User: The target is the ribosomal silencing factor RsfS from Gammaproteobacteria.

Target sequence: MMINEVKDKLMEALDEVKAINPVAFDVEGLVSYADWVVIASATSNPHLKAMVRKSEEAMLKAGIKPIGIEGNNGSSEWILIDFGDIVLHLFTEEKRDFYNLEKLFVRAD

Starting nanobody: QVQLAETGGGLVQPGGARTLSCAASESISIFPLMGWYRQAPGKPRELVAEILLTGLTSYGDSLKGRFTISRDNAANTVNLQMNNLAPEDTALYYCNAYQGGRGDYVDYWGQGTQVTVSS

Predicted starting complex, target first:
Amino acid sequence: MMINEVKDKLMEALDEVKAINPVAFDVEGLVSYADWVVIASATSNPHLKAMVRKSEEAMLKAGIKPIGIEGNNGSSEWILIDFGDIVLHLFTEEKRDFYNLEKLFVRAD
Amino acid sequence: QVQLAETGGGLVQPGGARTLSCAASESISIFPLMGWYRQAPGKPRELVAEILLTGLTSYGDSLKGRFTISRDNAANTVNLQMNNLAPEDTALYYCNAYQGGRGDYVDYWGQGTQVTVSS
Repeated sequence: MMINEVKDKLMEALDEVKAINPVAFDVEGLVSYADWVVIASATSNPHLKAMVRKSEEAMLKAGIKPIGIEGNNGSSEWILIDFGDIVLHLFTEEKRDFYNLEKLFVRAD
Repeated sequence: QVQLAETGGGLVQPGGARTLSCAASESISIFPLMGWYRQAPGKPRELVAEILLTGLTSYGDSLKGRFTISRDNAANTVNLQMNNLAPEDTALYYCNAYQGGRGDYVDYWGQGTQVTVSS
């Protein structure tokens, strides 16, 4: 399965779990660690945890286990899931706006 | 205004090691991304390493394995361990911190610390 198809499956899973404003950034050549960065928001910490589980389930069906998960503790407001060629950032809405990580992944033109 | 201060530069023999440290005037927890860049005379500034607040790291080409970036939240520093240094690593090394926000993004840069590897 091509990485773009895997990314699309992840985006579909995020939609199914009602993620807020999921966005995928093509970062090939922009960063050294991934081809895709996906960012989405949760409405609450329980929703954030549900998005983690749904994302892991979808990626496992595509044969991809996480290399690492950072920030997945009881009060986290930012969780990173490293799937290798795809890195997923899950935020509460407040922390997504505060950090504005997305600006780092917009290609210059 | 955030201030970044680099320390740890100096003269080193080929094959040697150095640790650079970047101290911030604010808690480093407000910066989703911090990193190290370097600039040799007559060359463009290039990424050496960067680290997300969550711990994910990225390195410039051919530097992974020799250089390691880390965060020390207790010391409020971001550190660059450099091993097996060669003359081509001679450069001015800069700390950088990204602070997000709506509208304009803000980068902070230190003044740099010189690393010189004798040839």

Advisor: All structures and binding outcomes here are computed predictions, not measurements.

User: Numbering each chain sequentially, what does P32->I/D104->A do to the nanobody?

Advisor: It is predicted to impair binding, so the starting design remains the current lead. In CDR1, P32 rests against target W78, Y99 and L101, while D104 in CDR3 has no stable partner on the target. The variant cannot be placed reliably, and neither replacement can be blamed alone.

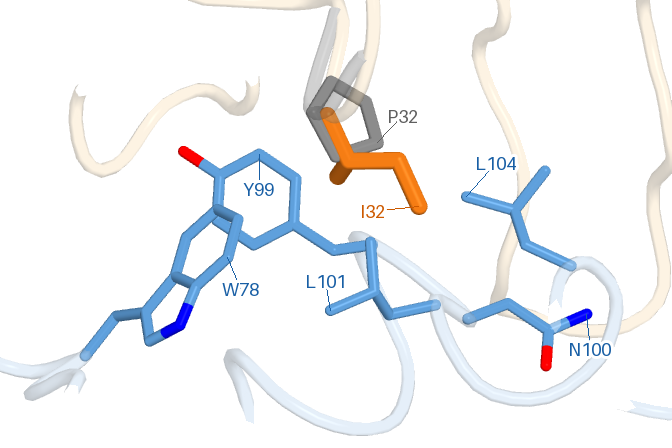
P32->I overlaid on the earlier pose near target W78, Y99 and L101, with the old side chain gray, the new one orange and target residues blue. Throughout, dashed lines are the polar contacts of just the one model drawn; the description keeps to bonds found in a majority of the models.

User: What about G55->F in CDR2?

Advisor: This variant ranks better and becomes the current lead. Neither glycine nor phenylalanine makes steady contact with the target here. Binder S58 gains a hydrogen bond to the backbone of target S32, but the contacts do not directly explain why the ring helps.

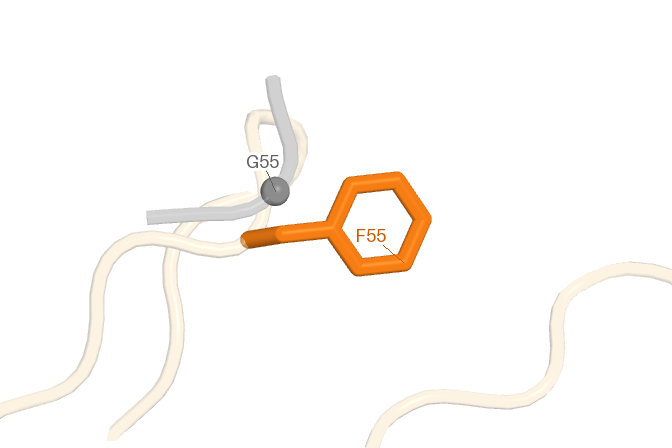
G55->F, with no target residue close enough to be drawn.

User: How does L53->G fare?

Advisor: The modelled interface improves, and the replacement is kept. Leucine lay against target W78 and Y99, whereas glycine only grazes E70, W78 and L80. Binder T54 trades its packing on target W78 and L80 for backbone and side-chain hydrogen bonds to E70, and binder L52 reaches target L101. Removing the side chain may let CDR2 settle into a more useful position.

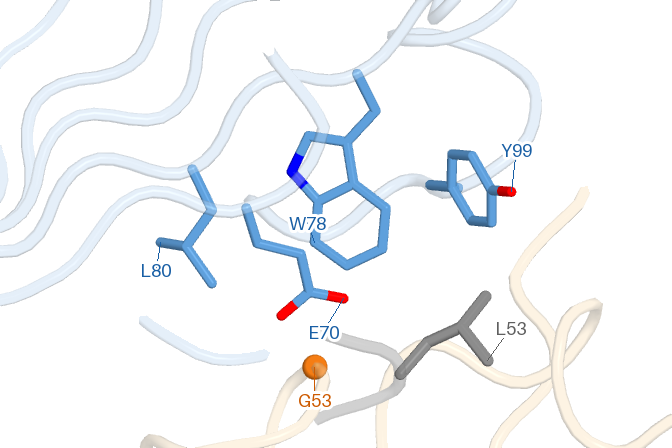
L53->G beside target E70, W78, L80 and Y99.

User: And F55->G on that background?

Advisor: It is predicted to bind far worse, so F55 stays. In the current lead, the ring now lies against target G68, L80 and D82, and without it no dependable pose emerges. The phenylalanine seems to have become an anchor once binder position 53 changed.

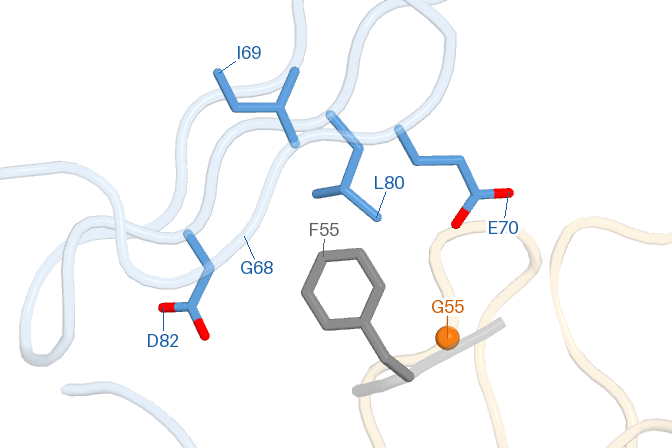
F55->G overlaid on the earlier pose near target G68, L80 and D82.

User: What happens with P32->I/S58->G?

Advisor: The predicted effect is positive, and both replacements carry forward. Isoleucine keeps proline's contacts with target W78, Y99 and L101 and adds F91, plausibly filling this largely aromatic patch more fully. Binder G58 loses serine's hydrogen bond to the target S32 backbone and only brushes S32 and Y33.

Elsewhere, binder L52 shifts from target L101 to L80, binder F55 gains target I69, and binder L33 loses target L104. I32 also appeared in a variant that ranked worse, so its own contribution remains uncertain.

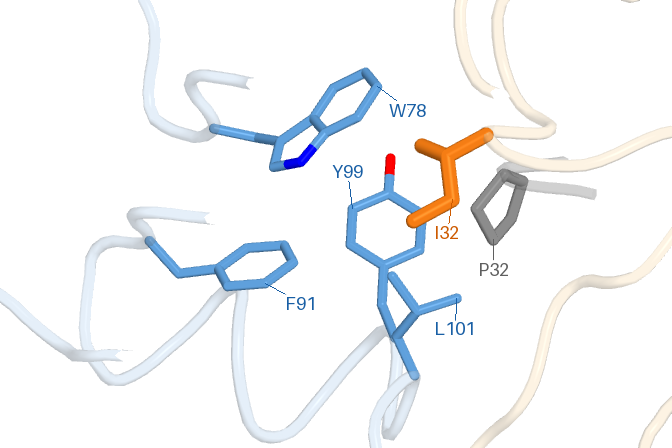
P32->I among target W78, F91, Y99 and L101.

User: What is the effect of F55->R/Y105->N?

Advisor: The variant ranks worse and is set aside. F55 spreads across target G68, I69, E70, L80 and D82, while arginine offers only a backbone hydrogen bond to E70. In CDR3, asparagine loses tyrosine's faint contact with target K103. Lost ring packing is a likely cause, though the replacements are not separated.

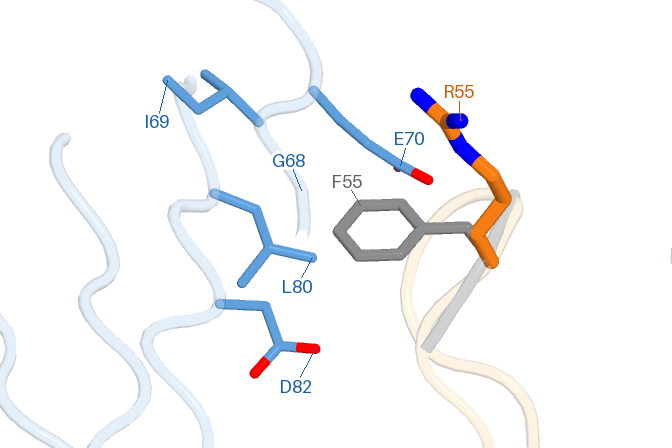
F55->R beside target G68, I69, E70, L80 and D82.

User: How about L52->V/G100->I?

Advisor: The modelled interface deteriorates sharply, leaving the current lead unchanged. Valine keeps target L80 but exchanges H89 for Y33. Isoleucine presses on target Y99, which glycine only skimmed, yet binder Y98 and G101 lose hydrogen bonds to the backbones of target Y99 and F98, respectively. The added bulk may displace CDR3, and new contacts from binder E50 to target S32 and Y33 do not compensate.

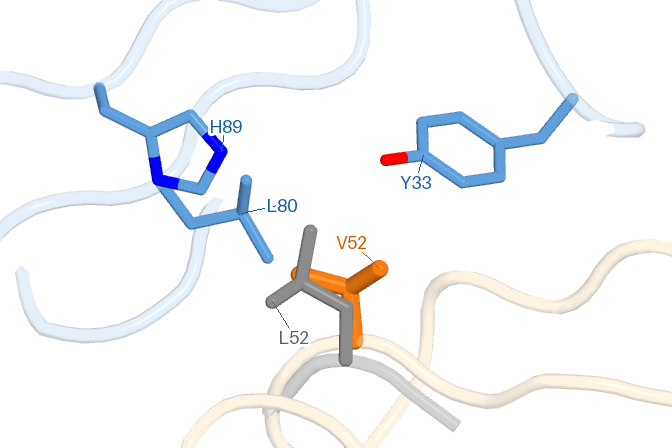
L52->V near target Y33, L80 and H89.

User: What does F55->G do now that the binder has I32 and G58?

Advisor: It again ranks far worse, and F55 is retained. Glycine has no side chain to cover target G68, I69, E70, L80 and D82, and the binder has no reliable placement. Because this replacement stands alone, it shows how much the modelled complex depends on that phenylalanine.

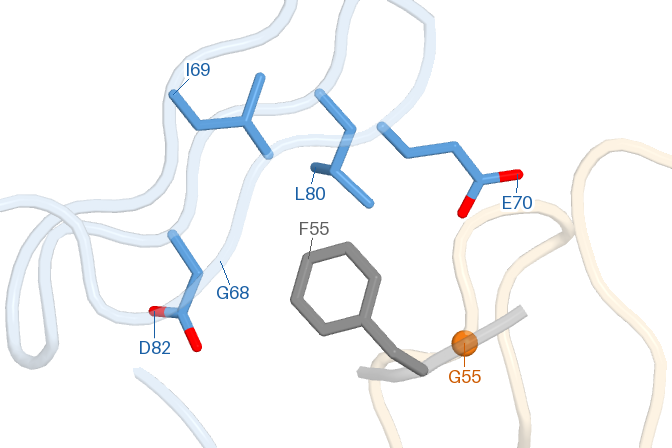
F55->G overlaid on the earlier pose near target G68, I69, E70, L80 and D82.

User: And G53->Y?

Advisor: The predicted effect is strongly negative, so glycine stays. G53 makes only glancing contact with target E70 and W78, and the tyrosine variant yields no trustworthy pose. Sparse contact need not mean spare room: a ring may crowd the target or prevent a loop shape that glycine allows.

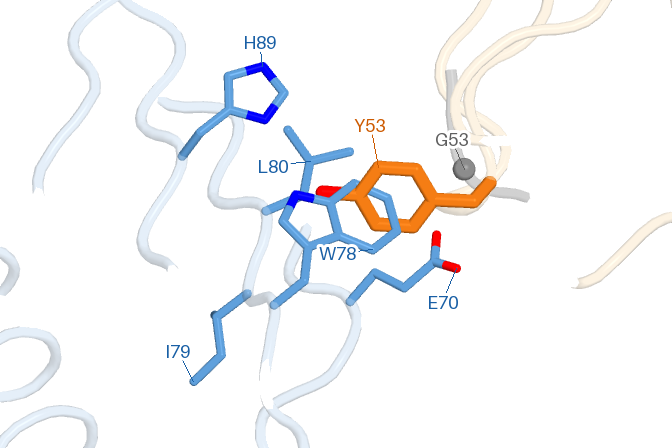
G53->Y overlaid on the earlier pose near target E70, W78, L80 and H89.

User: What comes of T54->E/F55->R?

Advisor: The pair is predicted to impair binding greatly and is dropped. Glutamate keeps the backbone hydrogen bond to target E70 but loses threonine's side-chain bond and packing there, and it may repel that acidic residue. Arginine forms hydrogen bonds with target I69 and E70 without reproducing the ring's broad packing. Binder E50 again picks up target S32 and Y33, which is not enough.

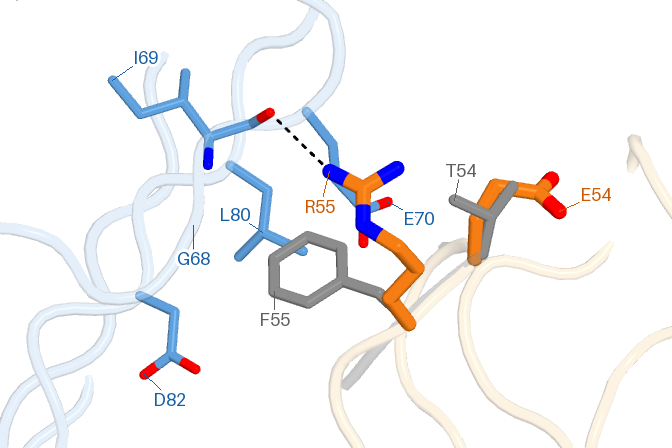
T54->E/F55->R beside target G68, I69, E70, L80 and D82.

User: How does I30->V/Y105->L compare?

Advisor: It is predicted to bind worse, so neither replacement is kept. Valine loses isoleucine's light touch on target Y99. Leucine sits against target K103 and L104, more contact than tyrosine made, but binder Y98 loses its hydrogen bonds to the target Y99 and N100 backbones and its packing on L101. The local gain may come at the expense of a more valuable neighbour.

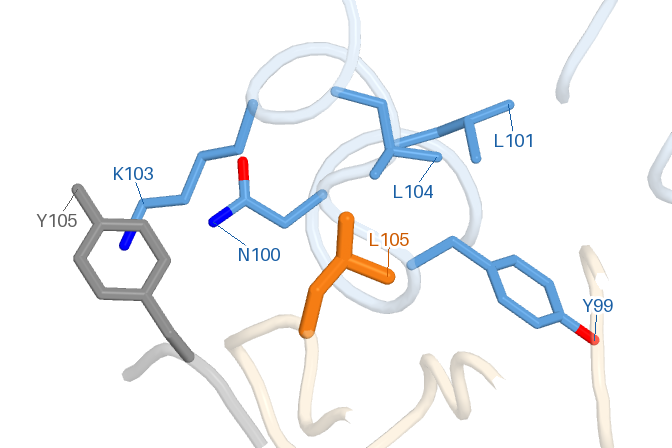
Y105->L near target Y99, N100, L101, K103 and L104.

User: What about I32->P/F55->G?

Advisor: This variant ranks far worse, and the current lead stands. Restoring both starting residues removes the isoleucine from target W78, F91, Y99 and L101 and the ring from the surface around target G68 and L80. No convincing pose remains. F55->G alone already does this, so the proline's share is unknown.

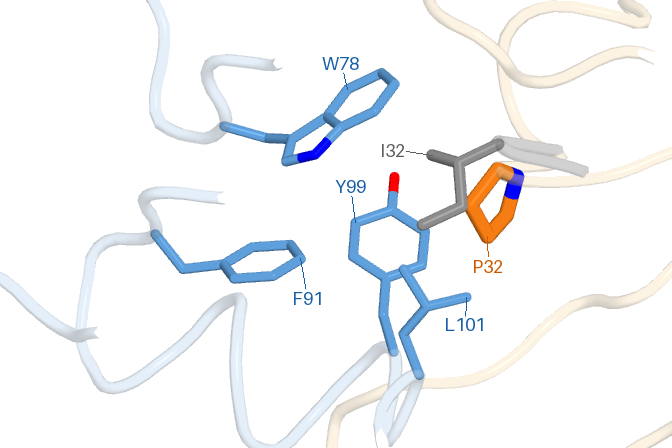
I32->P overlaid on the earlier pose near target W78, F91, Y99 and L101.

User: What does Y98->L/G100->S do in CDR3?

Advisor: The modelled interface deteriorates greatly, and the variant is discarded. Binder Y98 bonds to the backbones of target Y99 and N100 while resting on L101 and L104. Leucine, lacking the hydroxyl and ring, keeps only target L104. Serine adds a hydrogen bond to the target Y99 backbone, but binder G101 and Y59 lose theirs to target F98 and S32, respectively. The new bond apparently cannot replace that network.

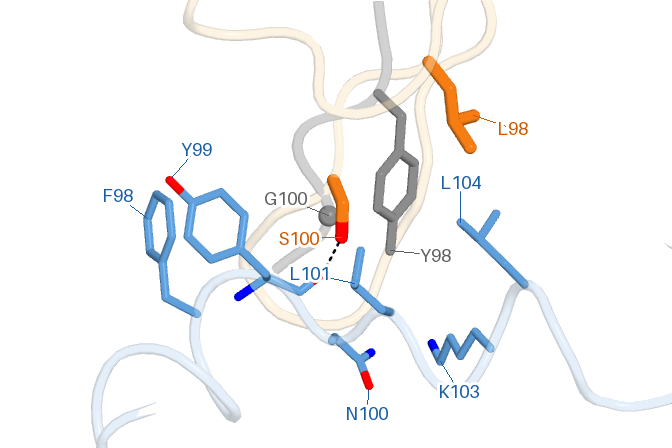
Y98->L/G100->S beside target F98, Y99, N100, L101 and L104.

User: And T57->S/Y105->E?

Advisor: It is predicted to improve binding and becomes the current lead. Where tyrosine hardly reached target K103, glutamate lies against it and forms a salt bridge. Binder position 57 skims target Y33 with either side chain, and binder I30 gains a backbone hydrogen bond to target Y99. Charge pairing is the likeliest explanation, although no variant isolates it.

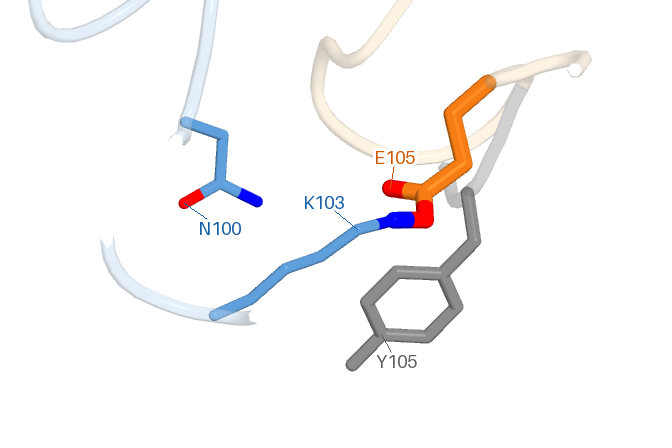
Y105->E near target N100 and K103.

User: How does G53->H/L56->R fare?

Advisor: It ranks far worse and is not adopted. Histidine adds bulk where glycine just brushes target E70 and W78. Arginine puts a charge where leucine nestles against target Y33, L80, D82 and V87, a mostly hydrophobic group. Either could disturb CDR2, but without a reliable pose the cause stays open.

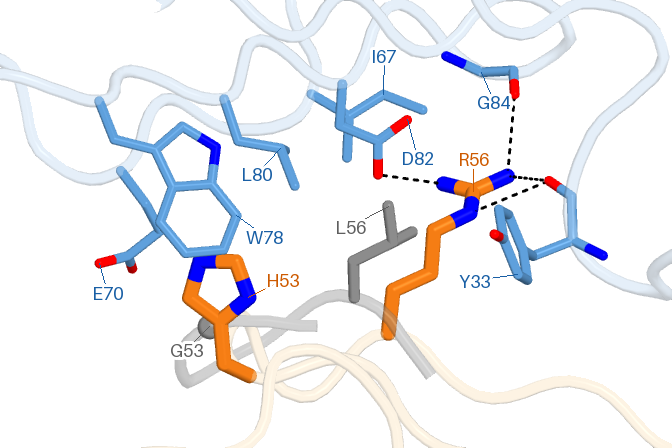
G53->H/L56->R overlaid on the earlier pose near target Y33, E70, W78, L80 and D82.

User: What happens with F55->N?

Advisor: The variant is predicted to bind much worse, so phenylalanine remains. Asparagine makes a backbone hydrogen bond to target E70 but none of the ring's packing. Binder T54 also loses its packing on E70, and binder I30 its bond to target Y99, while binder E50 gains target S32 and Y33. A small polar side chain seems unable to cover this surface.

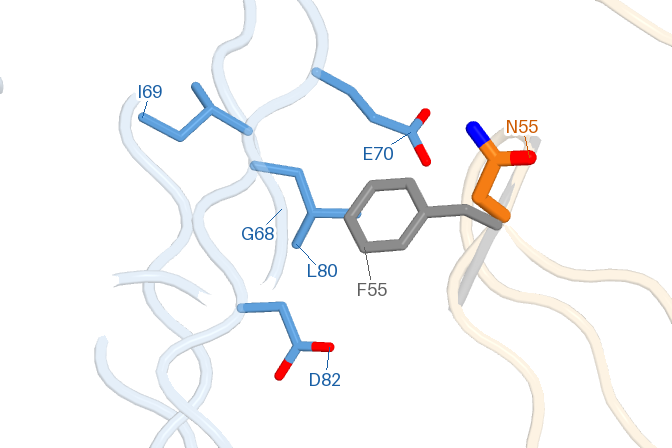
F55->N beside target G68, I69, E70, L80 and D82.

User: What about G53->S?

Advisor: The predicted effect is severely negative, and G53 is kept. Even this small side chain, at a position bordering target E70 and W78, leaves the binder without a dependable pose. That suggests a very tight fit or a backbone conformation that favors glycine.

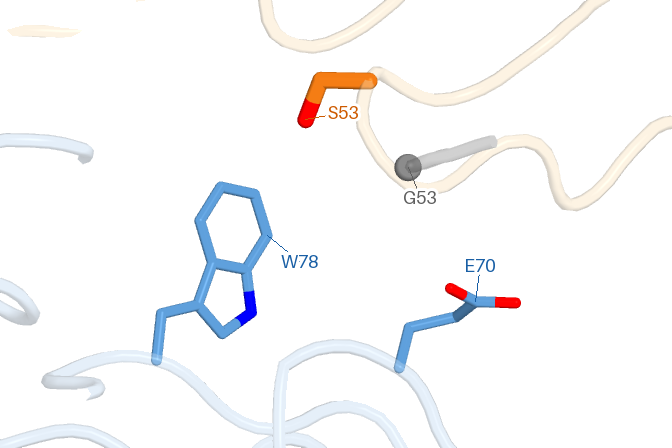
G53->S overlaid on the earlier pose near target E70 and W78.

User: What is the effect of I32->M/Y59->H?

Advisor: It is predicted to impair binding substantially, so the current lead holds. Methionine touches the same target residues as isoleucine: W78, F91, Y99 and L101. However, histidine loses the backbone hydrogen bond from binder position 59 to target S32, and binder I30 loses its bond to target Y99. These losses may explain the result, but it cannot be assigned to either replacement.

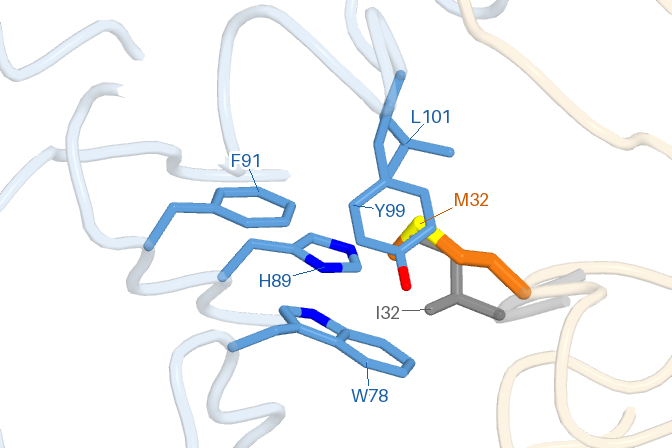
I32->M among target W78, H89, F91, Y99 and L101.

User: Which design ranks best overall?

Advisor: The one carrying P32->I/L53->G/G55->F/T57->S/S58->G/Y105->E. It is predicted to bind far better than the starting nanobody, and its interface is modelled with confidence.

Final sequence: QVQLAETGGGLVQPGGARTLSCAASESISIFILMGWYRQAPGKPRELVAEILGTFLSGYGDSLKGRFTISRDNAANTVNLQMNNLAPEDTALYYCNAYQGGRGDEVDYWGQGTQVTVSS

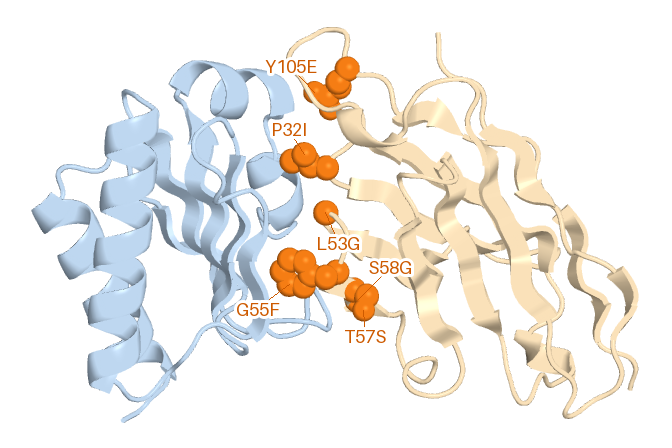
The final complex, with the target pale blue, the binder pale orange and side chains that differ from the start as orange spheres.

User: What does this target want from a binder?

Advisor: The predictions favor a CDR2 that fits closely against the target's strands, with the clearest evidence for glycine at binder position 53 and phenylalanine at 55, whose ring covers target G68, I69, E70, L80 and D82. Beside them, binder T54 hydrogen-bonds to target E70, binder L52 and L56 supply hydrophobic packing around target Y33, and the backbone of binder Y59 bonds to target S32.

Support for the other positions comes from paired replacements and is less certain. It favors isoleucine at binder position 32 against target W78, F91, Y99 and L101, tyrosine at 98 bonding to the target Y99 and N100 backbones, and glutamate at 105 opposite target K103. Binder I30 and G101 add backbone hydrogen bonds around target Y99.

The predictions argue against adding a side chain at binder position 53, replacing F55 with glycine or a polar residue and, more tentatively, placing charges at 54 or 56 or enlarging G100. Extra contacts, such as those from binder E50, do not rescue variants that give up the ring's packing or the CDR3 hydrogen bonds.